# Interface replacements in a minibinder against a Streptomyces DUF4258 domain-containing protein

Target sequence: MSEWRFLRTPHTIDQIAGLPVEARLPALELIDALETDPYAITAPYGEDDGLTRAASFSDWGTMVILCNPITKRITLLAVVWTG

Starting binder sequence: NKRIKEYKQLLKTATPEEKANILIGIAILYDKSDKEQKKKFYKEALKFADDEEDIRFVKEVIKEL

Predicted structure:
């Protein structure tokens, strides 16, 4: 019944648009996949606080997110591209 | 706390929907012994929350602190 929802706000759109063209679709696909169970496909970002998670969408791209277990909403915190 | 500081910076440009989510996150991140800070940020989140289930849950958490 409760399902995770990735917040697709103007800030989310701007961060994805800042990526190289070849990275945008993989990032959007990760966003969609995260809505099933973000804890299943992410790892703690740094110290494990149960909220701040990271997942790779490319060999060169990582997404840092807030997984809020109270709201079941995911907020994009940062996108890192090292390619 | 570095993580809390990072979340507070994100509030500056967050939409109302994002603000509620981030403020609840900040409240969770404060240590259990920091009840005043946890209450402060849960209460602040209620100003932006628009989901009745979230609002009810947050109010219950504040009551239990």
């Amino acid at each position: 019944m409760s399902e995770w929802r990735f917040l697709r706000t103007p800030h989310t759109i701007d961060q994805i648009a800042g990526l190289p063209v070849e990275a945008r679709l993989p990032a959007l696909e990760l966003i969609d996949a995260l809505e099933t169970d973000p804890y299943a496909i992410t790892a703690p970002y740094g110290e494990d606080d149960g909220l701040t998670r990271a997942a790779s969408f490319s060999d060169w791209g990582t997404m840092v997110i807030l997984c809020n277990p109270i709201t079941k909403r995911i907020t994009l915190l940062a996108v890192v591209w090292t390619g | 706390n570095k993580r809390i500081k990072e979340y507070k910076q994100l509030l500056k440009t967050a939409t109302p929907e994002e603000k509620a989510n981030i403020l609840i996150g900040i409240a969770i991140l404060y240590d259990k012994s920091d009840k005043e800070q946890k209450k402060k940020f849960y209460k602040e989140a209620l100003k932006f929350a628009d989901d009745e289930e979230d609002i009810r849950f947050v109010k219950e958490v504040i009551k239990e602190l």

The target is a Streptomyces DUF4258 domain-containing protein, or possibly one domain of it. The site spans strand residues, including Thr52, Leu66, Asn68 and Arg73 to Leu77. Around them lie the target's Leu7 to Thr12 segment and its loops at Tyr45 to Leu51 and Pro69 to Thr71. The binder has 65 residues in four helices.

All structures and binding outcomes described here come from computation rather than experiment. Each variant is built on, and compared with, the best design so far, termed the baseline.

## Helices 3 and 1

The E36A variant is predicted to keep the binding strength of the baseline and is not retained. Neither glutamate nor alanine at this helix 3 position makes a persistent contact with the target.

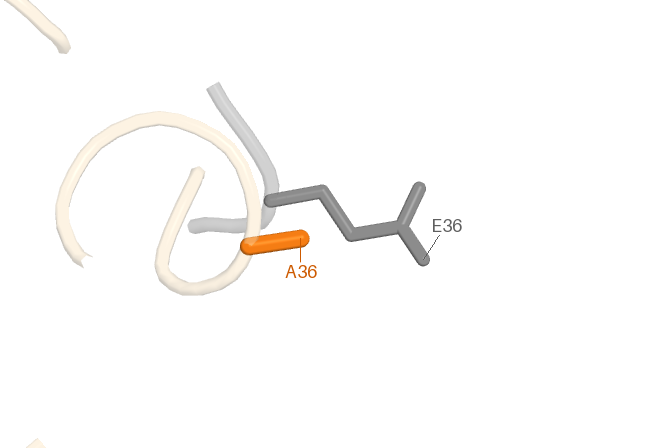
E36A, with no target residue near enough to draw; close-ups show the old side chain in gray, the new in orange and target residues in blue. Each close-up shows one of several predicted models, with close polar atoms joined by dashes; only those that persist from model to model count as bonds in the text.

Predicted affinity for the R3K variant goes down. In helix 1, Arg3 forms a salt bridge with target Asp49 and hydrogen bonds to Thr52 and the Tyr45 backbone. Lysine preserves most of this but exchanges the Thr52 bond for one to the target's Glu47 backbone. Arginine is kept, its broad guanidinium group perhaps better suited to bridging loop and strand.

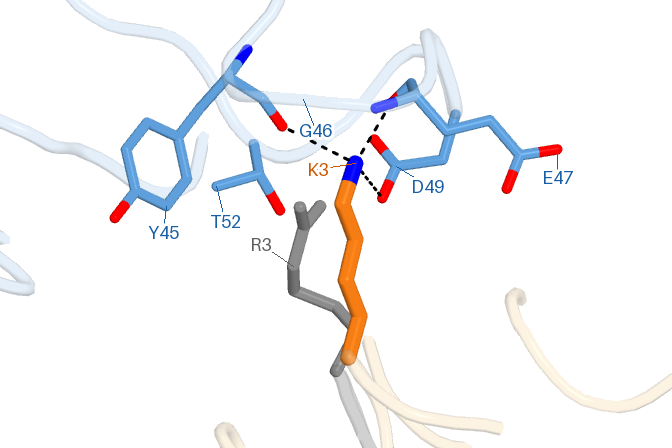
R3K beside target Tyr45, Glu47, Asp49 and Thr52.

## The start of helix 2, its approach and helix 3

The A14Y/E17R/E18L variant represents a large predicted regression. In the baseline, Ala14 grazes target His11, Glu17 pairs with target Arg5, and Glu18 hydrogen bonds to target Thr9 and His11. The variant cannot be placed reliably on the target. Charge reversal or added bulk could be responsible, but the replacements are not separated.

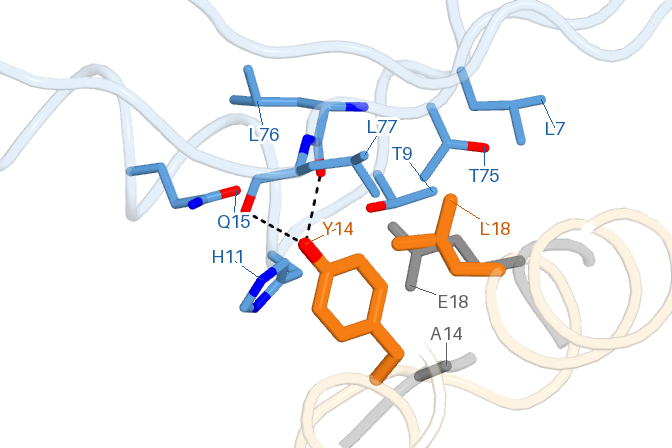
E18L and A14Y near target Leu7, Thr9, His11 and Thr75 to Leu77.

If Y42W is introduced, binding is expected to stay about the same. Both rings rest against target Ile70 from helix 3, suggesting that the larger one adds little. Tyr42 stays.

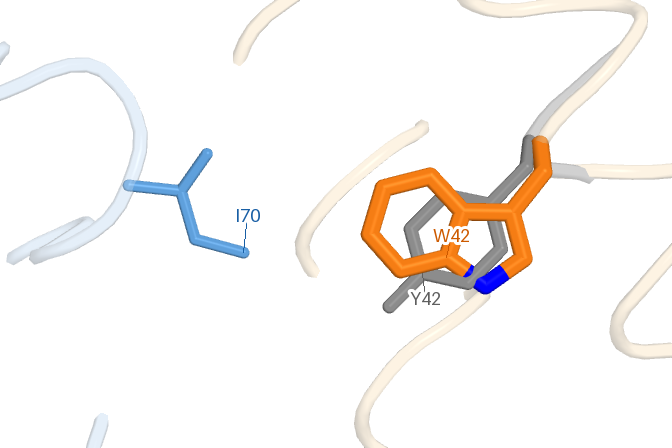
Y42W beside target Ile70.

E18Y appears to hurt modelled binding. Tyrosine gives up the glutamate's hydrogen bonds to target Thr9 and His11, instead bonding to Thr12 and the Leu76 backbone while packing against Thr9, His11 and Thr75. These wider contacts do not explain the decline, although accommodating the ring may carry a cost.

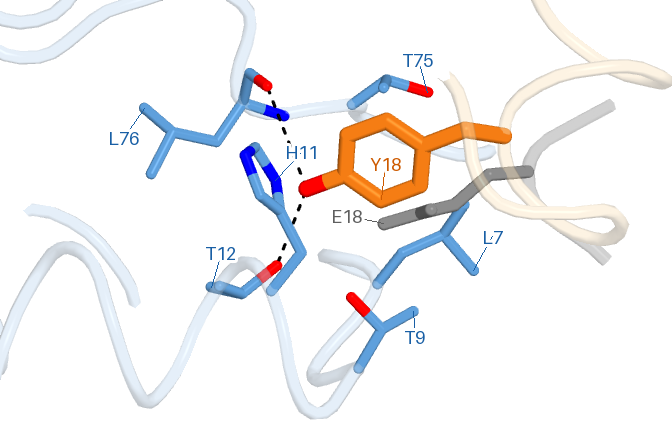
E18Y among target Thr9, His11, Thr12, Thr75 and Leu76.

The computed interaction of the E18A variant roughly matches the baseline, which stays in place. Alanine also loses the bonds to target Thr9 and His11, while binder Glu17 gains a salt bridge with target Arg73. The Glu18 bonds thus seem dispensable or replaceable, making bulk the likelier problem with tyrosine.

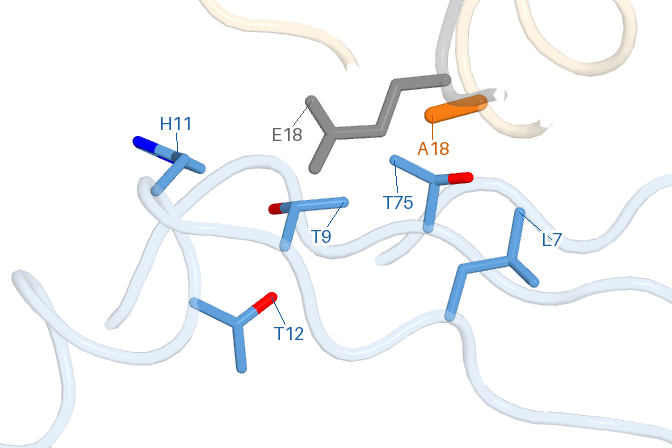
E18A near target Leu7, Thr9 and His11.

Predicted affinity for T13D is essentially unchanged, and Thr13 stays. The backbone hydrogen bond from this helix 1 position to target His11 disappears. Other neutral variants lose it too, so it probably contributes little.

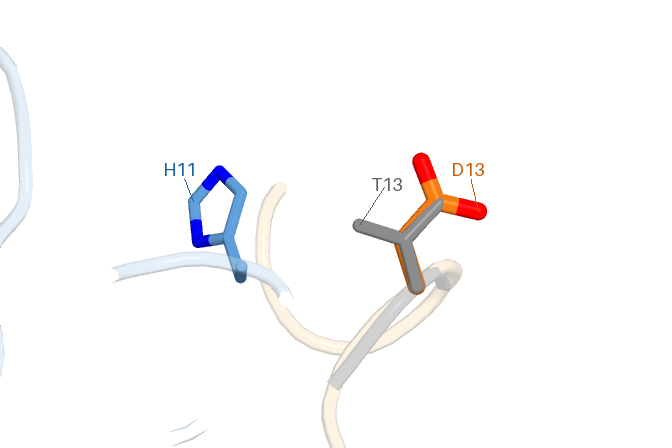
T13D beside target His11.

## The body of helix 2

N21Q/G25K/F57V falls far below the baseline in predicted binding, with no dependable bound arrangement. Asn21 ordinarily hydrogen bonds to target Asn68, Thr71, Thr75 and the Arg73 backbone. Gly25 lies close to target Leu51 and Asn68, and Phe57 meets target Ile70. Longer side chains at 21 and 25 may crowd this close approach, though no single replacement can be blamed.

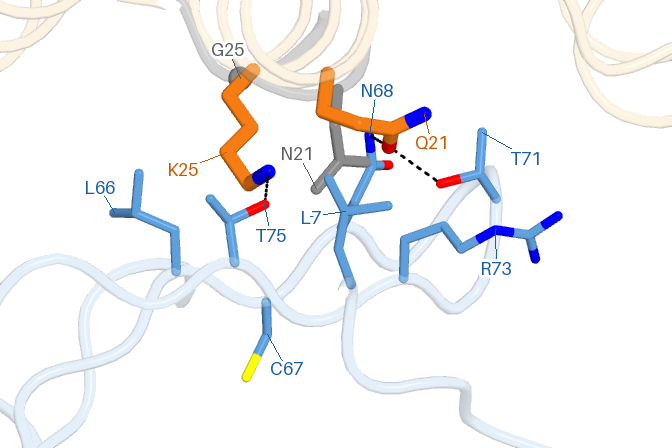
N21Q and G25K near target Leu66, Asn68, Thr71, Arg73 and Thr75.

With L29F, binding is expected to weaken sharply. Leu29 lies against target Asp49 and Leu51, whereas the phenylalanine variant yields no reliable complex. A plausible inference is that this loop accommodates a branched aliphatic group but not a larger, rigid ring.

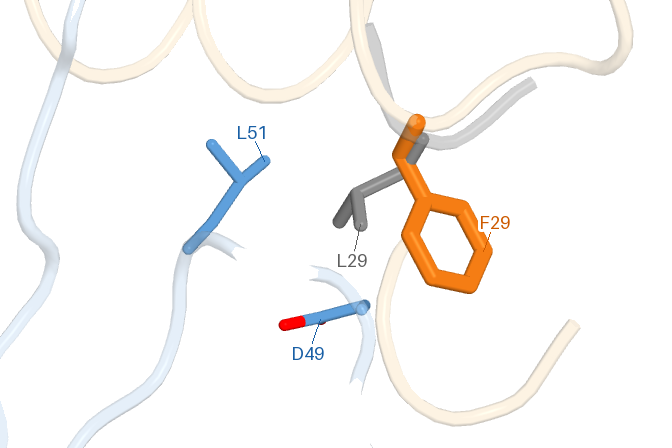
L29F beside target Asp49 and Leu51.

I24Q appears to help modelled binding and becomes the baseline. Isoleucine packs against target Ile70, while glutamine contacts target Asn68 and hydrogen bonds to it. Binder Val61 now meets Ile70, and binder Asn21 loses its bond to target Thr71 and its backbone bond to Asn68. The gain may reflect a new polar pairing made while Ile70 remains covered.

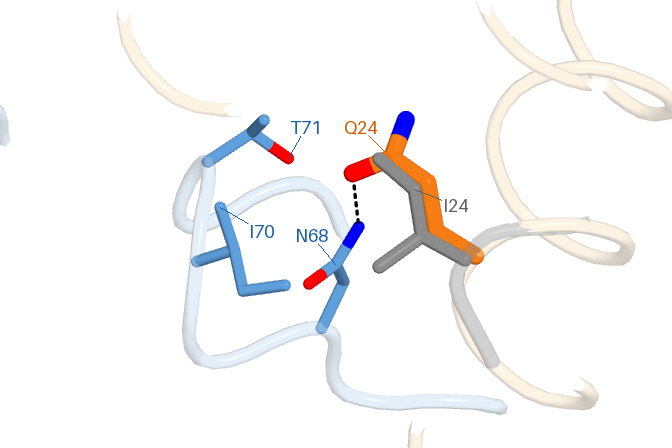
I24Q near target Asn68, Ile70 and Thr71.

## The loop after helix 1 and the face of helix 4

The predicted interaction of the T15D variant gains strength over the baseline, and Asp15 is carried forward. Threonine in this loop only brushes target Thr9 and His11. Aspartate hydrogen bonds to Thr9 and the His11 backbone. Carboxylates suit the exposed backbone amides at the start of a helix, where His11 sits, which may explain the benefit.

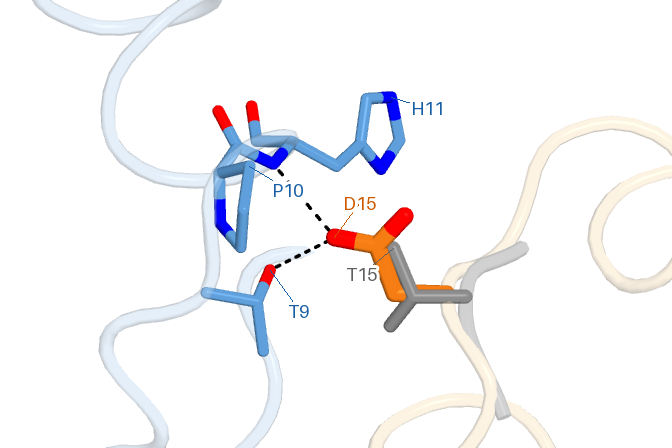
T15D beside target Thr9, Pro10 and His11.

Predicted affinity for K39R/F57L/V61Q goes up, and all three replacements enter the baseline. In helix 4, Leu57 packs against target Ile70, which Phe57 only skims in the preceding baseline. Gln61 maintains valine's contact with Ile70, and position 39 has no lasting target contact before or after. A better fit around Ile70 is plausible, but the individual contributions are unresolved.

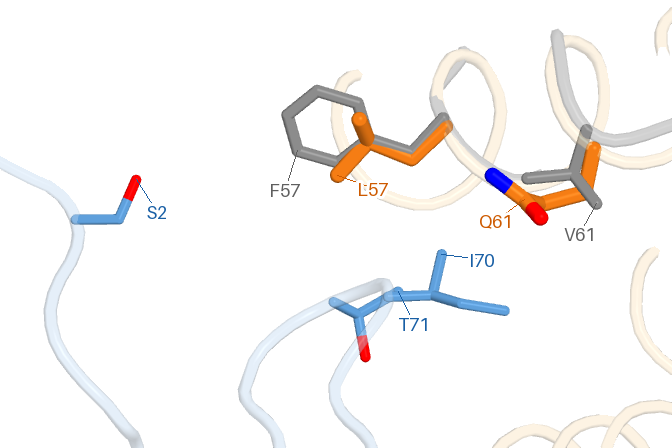
F57L and V61Q near target Ser2, Ile70 and Thr71.

## The target strands and their flanks

N21D/I22L/Y42F shows no clear predicted change and is not adopted. Asp21 keeps hydrogen bonds to target Asn68 and Thr75 but loses the one to the Arg73 backbone. Leu22 touches target Leu77 more lightly than isoleucine does, and Phe42 still meets target Ile70. These roughly size-preserving replacements seem tolerated together.

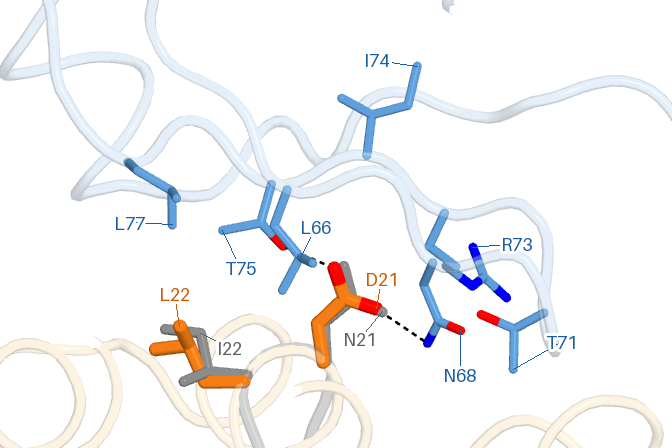
N21D and I22L near target Leu66, Asn68, Arg73, Thr75 and Leu77.

If D15N/L57M/V58W is introduced, binding is predicted to weaken greatly. Asn15 stays against target Thr9 but lacks aspartate's hydrogen bonds. Met57 and Trp58 both contact target Ile70 and Thr71, while binder Asn21 and Ile22 lose packing. Either the lost loop bonds or displacement by a bulkier helix 4 could contribute.

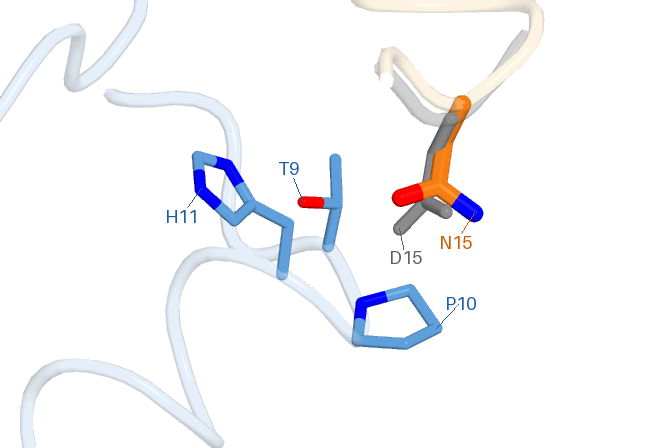
D15N beside target Thr9, Pro10 and His11.

I22W appears to hurt modelled binding severely. Tryptophan extends the Leu77 contact of isoleucine to target Leu66 and Thr75. However, binder Tyr7, Asp15 and Asn21 lose packing against target Leu77, His11 and Leu7, respectively. The indole may wedge the surfaces apart.

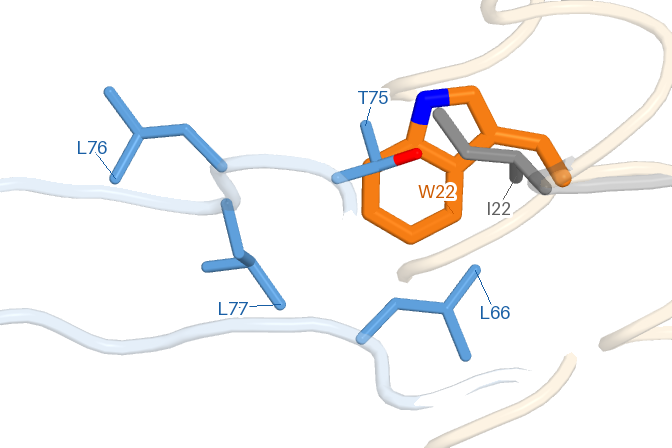
I22W against target Leu66 and Thr75 to Leu77.

The I22L/L23N/Y42F variant keeps about the predicted strength of the baseline and is not retained. Leu22 again makes only glancing contact with target Leu66 and Leu77, and Phe42 preserves packing against target Ile70. Neither residue at position 23 engages the target steadily. The Tyr42 hydroxyl again appears unnecessary.

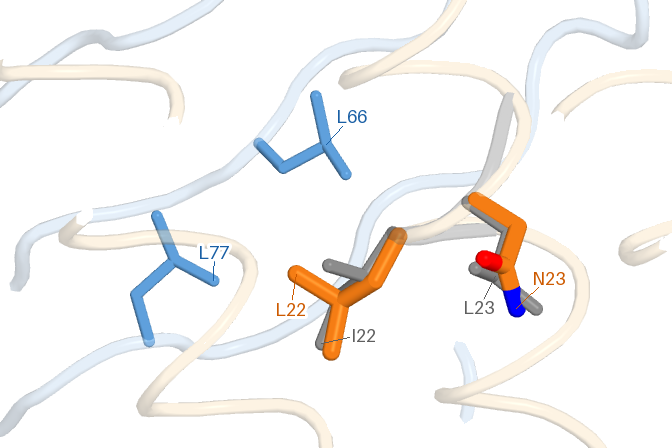
I22L and L23N with target Leu66 and Leu77.

## The whole interface

The best design carries T15D/I24Q/K39R/F57L/V61Q. Its predicted binding is far better than that of the starting binder, and its interface is modelled with confidence.

Final binder sequence: NKRIKEYKQLLKTADPEEKANILQGIAILYDKSDKEQKRKFYKEALKFADDEEDIRLVKEQIKEL

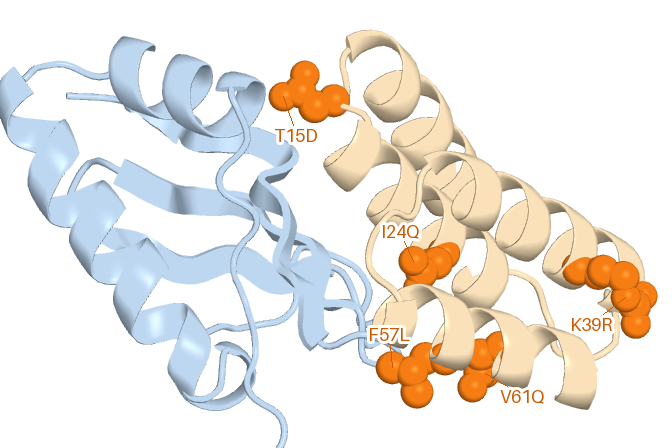
The final complex, with the target in pale blue, the binder in pale orange and side chains that differ from the start as orange spheres.

The predictions favor a polar center on helix 2: a compact hydrogen-bonding residue at 21 facing target Asn68 and Thr75, and glutamine at 24 facing Asn68. At the edges, they favor aspartate at 15 for target Thr9 and His11, and arginine over lysine at 3 for target Asp49 and Thr52.

Nonpolar packing surrounds this center. Binder Tyr7, Leu10 and Ile22 cover target Leu77, while Ile28 and Leu29 meet target Leu51. Target Ile70 is enclosed by binder Ile28, an aromatic residue at 42, and Leu57 and Gln61, the last two supported only as part of a combined variant. Binder Asp51 and Asp54 pair with target Arg73, although neither is varied.

The predictions chiefly disfavor aromatic bulk at binder positions 18, 22 and 29, even where it adds local contacts. Combined variants also suggest caution about lengthening residues 21 and 25, reversing the charge at 17, removing it at 15, or enlarging residues 14 and 58.